Nanobody substitutions against a Halomonas PqqD family protein

The site on this Halomonas PqqD family protein mixes nonpolar helical surface with several aspartates and a lysine. A binder has to cover the greasy part without stranding those charges away from water. All structures and binding effects here were computed, not measured.

Target: MMINSGSIVRRNPVIIAAGVDEEIVMMSSDCGQYFGLSSVAAHIWRLMEEPVRIDTLVELLCEHYDIDPASCEADTLDFAKKMLDAGLFEEINY

Starting nanobody: QVQLVQSGGGLVQAGGSLRLSCAASVRRFSTARFGWYRQAPGKQRELVADINWTGSTRYADSGKGRFTISRDNAKNTVYLQMNRLKPEDTAVYYCHAESPGSGSDDAWGQGTQVTVSS

Here is the predicted structure of the unmutated complex.
Amino acid sequence: MMINSGSIVRRNPVIIAAGVDEEIVMMSSDCGQYFGLSSVAAHIWRLMEEPVRIDTLVELLCEHYDIDPASCEADTLDFAKKMLDAGLFEEINY
Amino acid sequence: QVQLVQSGGGLVQAGGSLRLSCAASVRRFSTARFGWYRQAPGKQRELVADINWTGSTRYADSGKGRFTISRDNAKNTVYLQMNRLKPEDTAVYYCHAESPGSGSDDAWGQGTQVTVSS
């Protein structure tokens, strides 16, 4: 699936998630698979209580982490693609 | 100064497992990209796996499905879990750290021998 910095993504609603300290434990409600997020990935998940444009997510992360903007954009986009492929995120097309 | 200190490794029978560790002394561990590379005798050093600051991973085909890279930011440590080891996995394994951005620091660990006997 091809996405770019203008794409809007959200948490996939079939995912049941609960925070445990700094981590997030997740389960797909339709197949019972378990996933875990920690560190930066958990932070990104918490930023997505509502659907978010990728470029907005990049801005939030660049404010928090000491990473050059180009690397932040590329790595955040790559992360989002992987989360979409794993079924943890959904793209919203309006 | 960036220092990477490796541990783990050794001799294991085919089908066995090993976990390699790389303790990193880097200024910004949480934003660095880490990788594991290996070099067998007479071959070029090749990427095995890497992991960036978001936790996104990449794996070489030779170890895909058997090897898992992970990072523990609280312990400043990167791991390579190697399962179902084959004699072809015999090599010296190196951890690598790369910090993106200004004045990037690039460092290699000392190397850890992994020998898989048939």
């Amino acid at each position: 699936m091809m996405i770019n910095s203008g794409s809007i993504v959200r948490r996939n609603p079939v995912i049941i998630a609960a925070g445990v300290d700094e981590e997030i434990v997740m389960m797909s409600s339709d197949c019972g698979q378990y996933f875990g997020l920690s560190s930066v990935a958990a932070h990104i998940w918490r930023l997505m209580e509502e659907p978010v444009r990728i470029d907005t997510l990049v801005e939030l992360l660049c404010e928090h982490y000491d990473i050059d903007p180009a690397s932040c954009e590329a790595d955040t986009l790559d992360f989002a693609k992987k989360m979409l492929d794993a079924g943890l995120f959904e793209e919203i097309n309006y | 100064q960036v220092q990477l200190v490796q541990s783990g490794g050794g001799l294991v029978q085919a089908g066995g497992s090993l976990r390699l560790s790389c303790a990193a002394s880097v200024r910004r561990f949480s934003t660095a990209r880490f990788g594991w590379y290996r070099q067998a005798p007479g071959k070029q050093r090749e990427l095995v796996a890497d992991i960036n600051w978001t936790g996104s991973t990449r794996y070489a085909d030779s170890g895909k499905g058997r090897f898992t890279i992970s990072r523990d930011n609280a312990k400043n440590t990167v791991y390579l879990q190697m399962n179902r080891l084959k004699p072809e996995d015999t090599a010296v394994y190196y951890c690598h750290a790369e910090s993106p951005g200004s004045g990037s620091d690039d460092a290699w660990g000392q190397g850890t021998q992994v020998t898989v006997s048939s």

Numbering is sequential along each chain, not by an antibody scheme. Substitutions were all in the binder, and the residues they contacted belong to the target. The starting nanobody was the first baseline.

The first variant changed W to V at position 53 and S to I at 56, both in CDR2. W53 had lain against target V40, L61, Y65, I67 and C72 and hydrogen-bonded to D75; S56 had touched K82. Predicted binding deteriorated sharply, and no reliable pose emerged. Valine was probably too small for that patch, though isoleucine may have contributed.

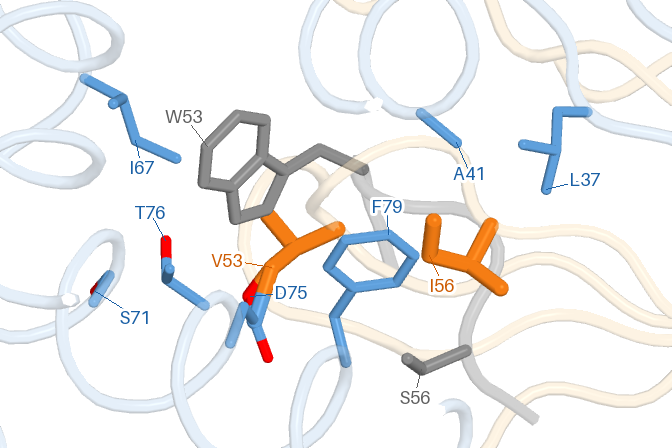
Substitutions at 53 (W to V) and 56 (S to I) near target I67, D75 and F79, with old side chains gray, new ones orange and target residues blue. Here and below, any dashes link polar atoms that lie close in one sampled model; the text counts only contacts that most of the models share.

Next came R to S at position 28 in CDR1, which had formed a salt bridge with D66, and S to G at 56, beside K82. This was a far weaker predicted hit than the baseline, with no dependable placement. Losing the charge pair and loosening CDR2 could both have mattered.

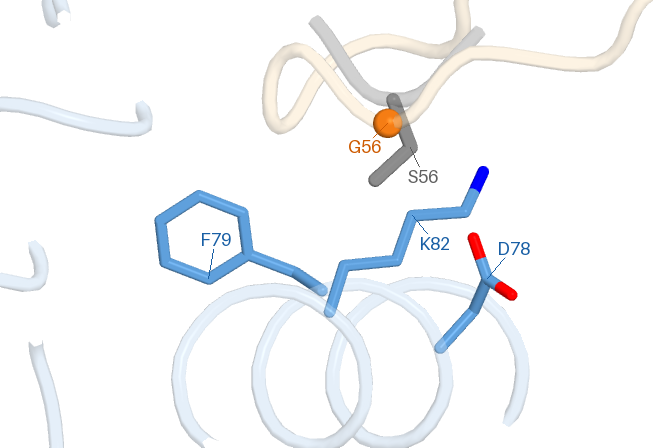
S to G at position 56, near target D78, F79 and K82.

N to R at position 52, which had grazed D75, accompanied T to L at 54, which had rested on D75 and F79. On this prediction, the pair would make binding much weaker. The pose was uncertain, so crowding by the longer side chains is only a guess.

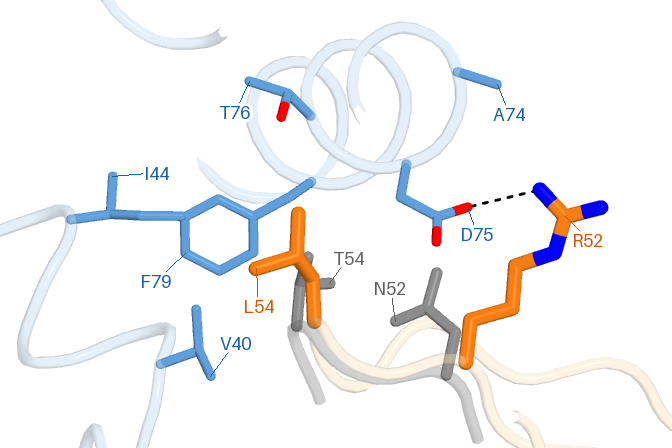
N to R at 52 and T to L at 54, near target D75 and F79.

W to F at position 53, on the nonpolar patch, was paired with P to R at 100 in CDR3, where proline had skimmed D68 and S71. The modelled complex strengthened, and this became the baseline. F53 kept most of the packing but lost L61 and the hydrogen bond to D75. R100 packed on I67, hydrogen-bonded to S71, bonded backbone to backbone with D68 and formed a salt bridge with D75. Its charge plausibly suited this acidic surface, although neither substitution was tested alone.

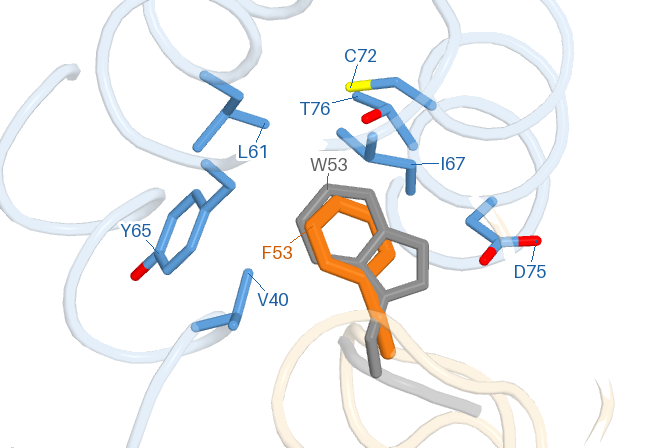
W to F at position 53, among target V40, L61, Y65, I67 and D75.

The following variant carried F to Y at position 53, in the same patch, and S to K at 56, which had hydrogen-bonded to D78 and K82. Predicted binding was greatly diminished, without a credible pose. The hydroxyl may have fitted poorly, or the lysine may have repelled K82.

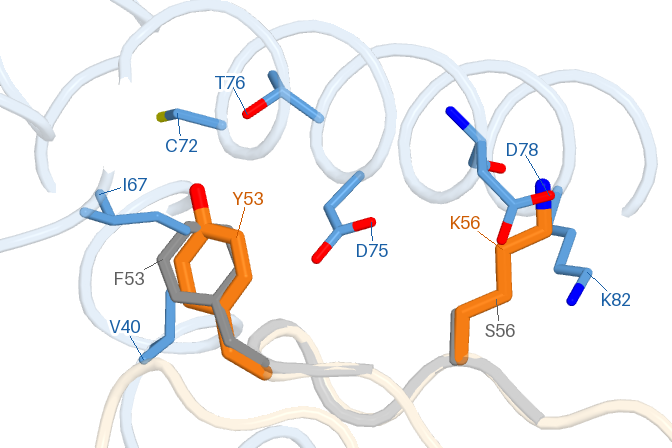
F to Y at 53 and S to K at 56, laid onto the earlier design's pose near target I67, D78 and K82.

S to N at position 30, which had brushed V40 and Y65, came with N to S at 52, which had packed on D75. Computed binding deteriorated. N30 only grazed V40, S52 hardly reached D75, and binder F53 lost C72. Despite small gains elsewhere, the shorter serine may have left CDR2 less well supported.

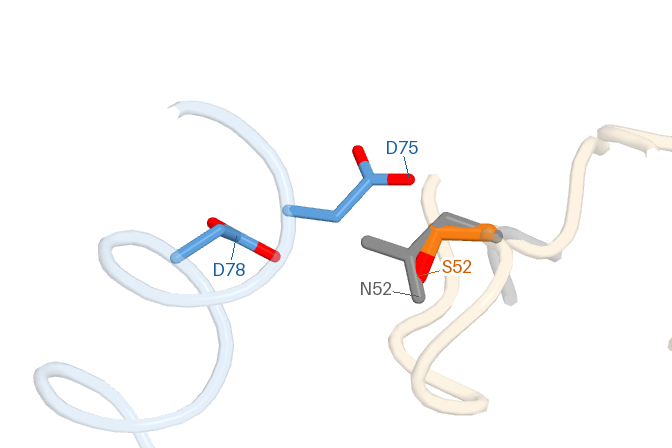
N to S at position 52, near target D75 and D78.

T to S at position 31 was combined with T to I at 54. T31 had packed on Y65 and I67 and bonded to the D66 backbone; T54 had touched I44, D75 and F79. The variant was a comparable predicted hit, and the baseline stayed. S31 kept only the hydrogen bond, while I54 also reached V40, A41 and T76. Packing gained in one loop perhaps offset packing lost in the other.

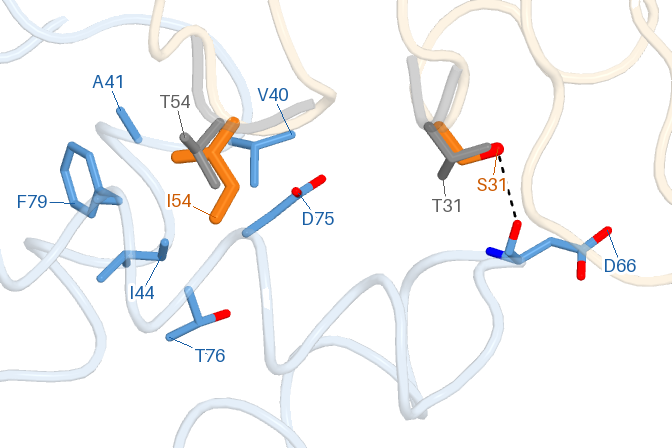
T to S at 31 and T to I at 54, near target V40, I44, D66 and F79.

R to P at position 28, the partner of D66, went with F to I at 53, on the nonpolar patch. Together they were expected to make binding far weaker, and no trustworthy pose appeared. Proline cannot form a salt bridge, and isoleucine probably could not stand in for a flat ring.

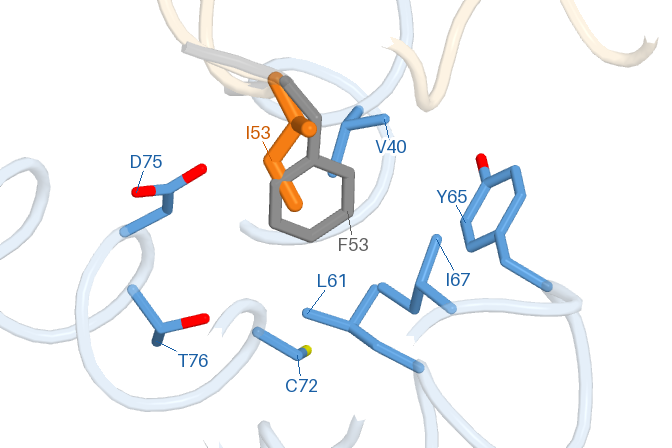
F to I at position 53, among target V40, Y65 and I67.

F to G at position 53 and R to N at 100 replaced the residues that had covered the patch and engaged I67, D68, S71 and D75. The predicted complex weakened severely and had no settled geometry, likely because ring and charge disappeared together.

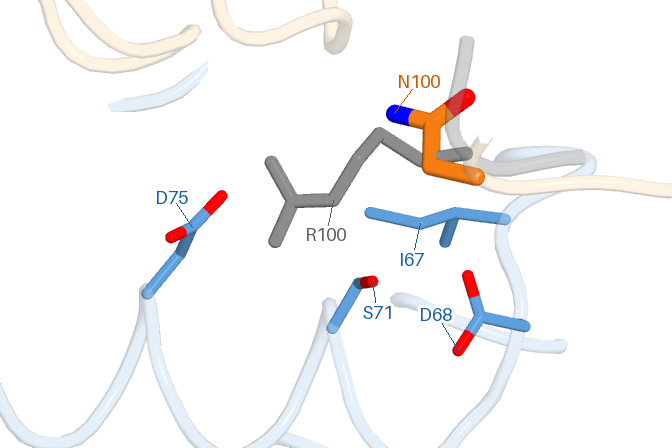
R to N at position 100, near target I67, D68, S71 and D75.

Another variant changed R to G at both 33 and 100, where each arginine had formed a salt bridge with D75. Modelled binding was diminished. G33 made no lasting contact, and G100 kept only the backbone bond to D68. D75 appeared to need a positive partner, though the arginines' shares could not be separated.

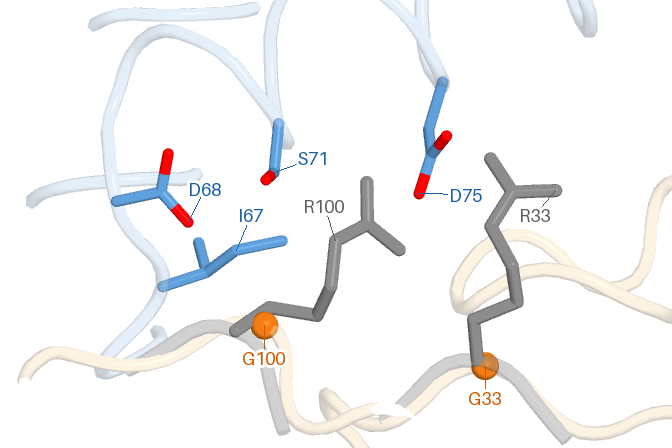
R to G at 33 and 100, near target D68, S71 and D75.

R to V at position 28, paired until then with D66, joined G to L at 101, which had skirted D66, I67 and D68. Predicted binding deteriorated. V28 lost touch with the target, L101 packed on D66, and binder S102 lost a hydrogen bond to it. Nonpolar contact was probably poor compensation for this carboxylate.

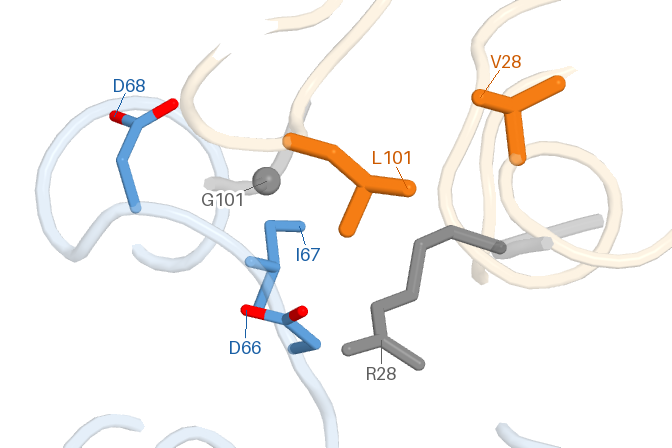
R to V at 28 and G to L at 101, near target D66, I67 and D68.

R to N at position 33 was tried with S to N at 102; the old residues had engaged D75 by a salt bridge and D66 by hydrogen bonds, respectively. This was a weaker computed hit. Each asparagine scarcely touched its aspartate, suggesting that polarity alone could not replace the original charge and geometry.

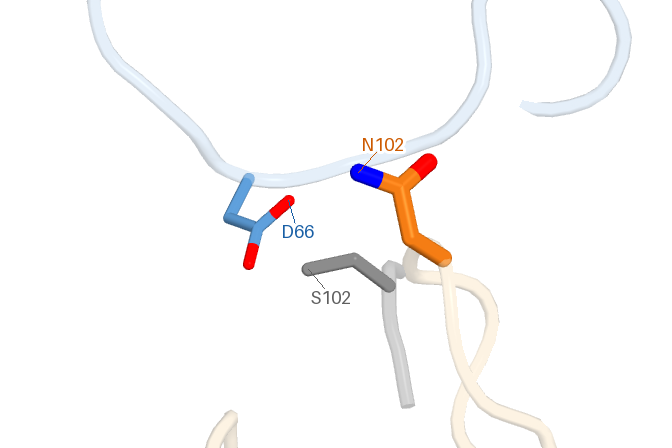
S to N at position 102, near target D66.

T to A at position 57, whose backbone had bonded to K82, accompanied R to N at 58, which had no persistent contact. These were predicted to make binding stronger and were carried forward. A57 only brushed K82, but N58 hydrogen-bonded to D78 and K82, and binder S56 gained packing on F79. A neutral amide can both donate and accept hydrogen bonds, which may have suited these opposite charges.

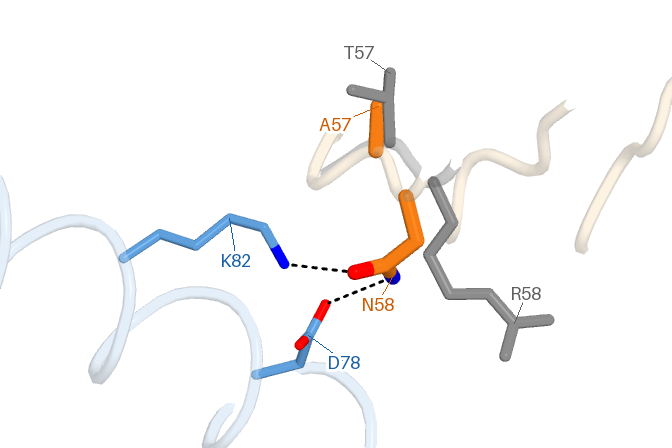
T to A at 57 and R to N at 58, near target D78 and K82.

N to D at position 58, the link to D78 and K82, came with S to Y at 102, which had bonded to D66. The modelled complex held about as before, leaving the baseline unchanged. D58 formed a salt bridge with K82 but sat near the like-charged D78, effects that may have cancelled. Y102 merely grazed D68 and P69; the contacts did not explain why losing D66 was tolerated.

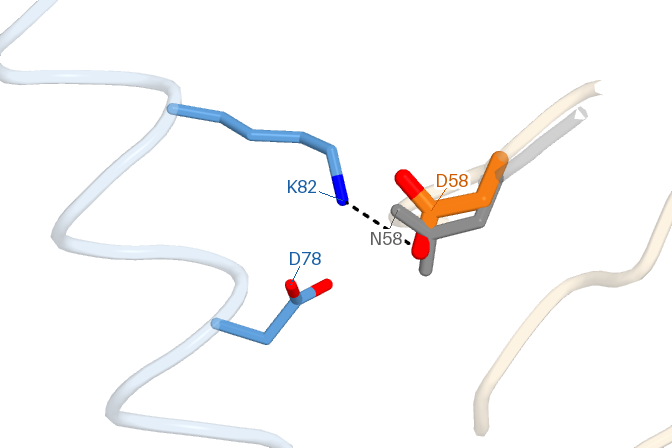
N to D at position 58, near target D78 and K82.

N to W at position 58 and R to Y at 100 replaced the partner of D78 and K82 and a residue engaging I67, D68, S71 and D75. Predicted binding was diminished. W58 found no stable contact, while Y100 packed on I67 and S71 but offered D75 a hydrogen bond instead of a salt bridge. Rings seemed ill suited to these charged surroundings.

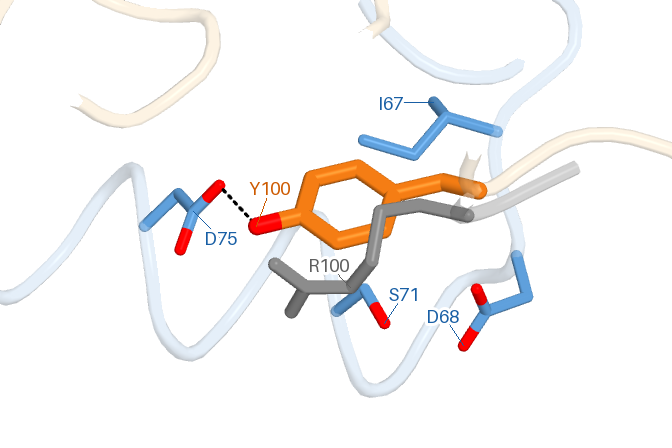
R to Y at position 100, near target I67, S71 and D75.

S to L at position 30, by then without regular contact, was paired with T to N at 31, which had packed on Y65 and I67. Predicted binding improved, and both were kept. L30 packed on Y65, while N31 touched I67 and hydrogen-bonded to S71 and the D68 backbone. Binder R28 added a salt bridge with D68, although N58 lost D78. Dividing nonpolar and polar work between neighbours probably helped.

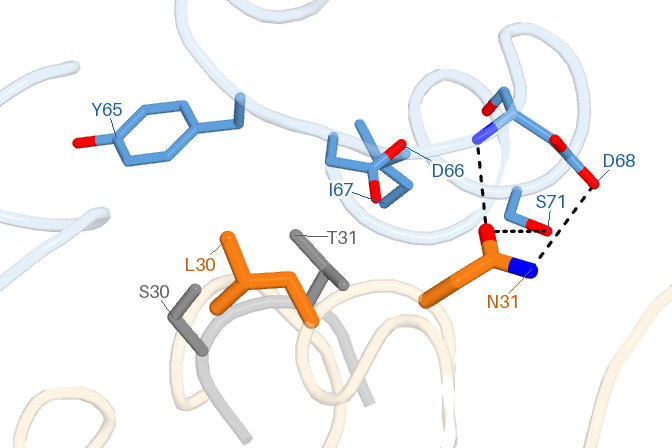
S to L at 30 and T to N at 31, near target Y65, I67, D68 and S71.

That variant was the best overall, predicted to bind far better than the start and with a confidently modelled interface. It carried L30, N31, F53, A57, N58 and R100.

Final nanobody: QVQLVQSGGGLVQAGGSLRLSCAASVRRFLNARFGWYRQAPGKQRELVADINFTGSANYADSGKGRFTISRDNAKNTVYLQMNRLKPEDTAVYYCHAESRGSGSDDAWGQGTQVTVSS

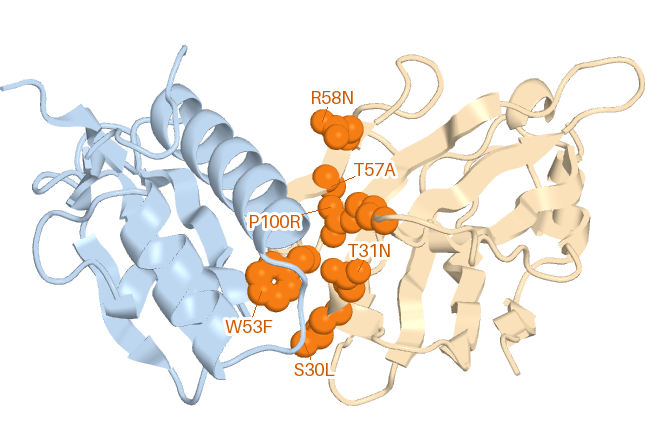
The final complex, target pale blue and binder pale orange, with side chains that differ from the start as orange spheres.

The predictions favored phenylalanine at binder position 53, or the original tryptophan, over target V40, Y65 and I67, with leucine at 30 on Y65 and threonine or isoleucine at 54 toward I44 and F79. Around that core they favored arginine at 28 for D66 and D68, arginine at 100 and probably 33 for D75, and compact polar residues at 31, 52, 56 and 58 for S71, D78 and K82. They disfavored variants that lost those arginines, put smaller residues or tyrosine at 53, or placed bulk at 56 or 58. Because substitutions came in pairs, each single-position preference remains an inference.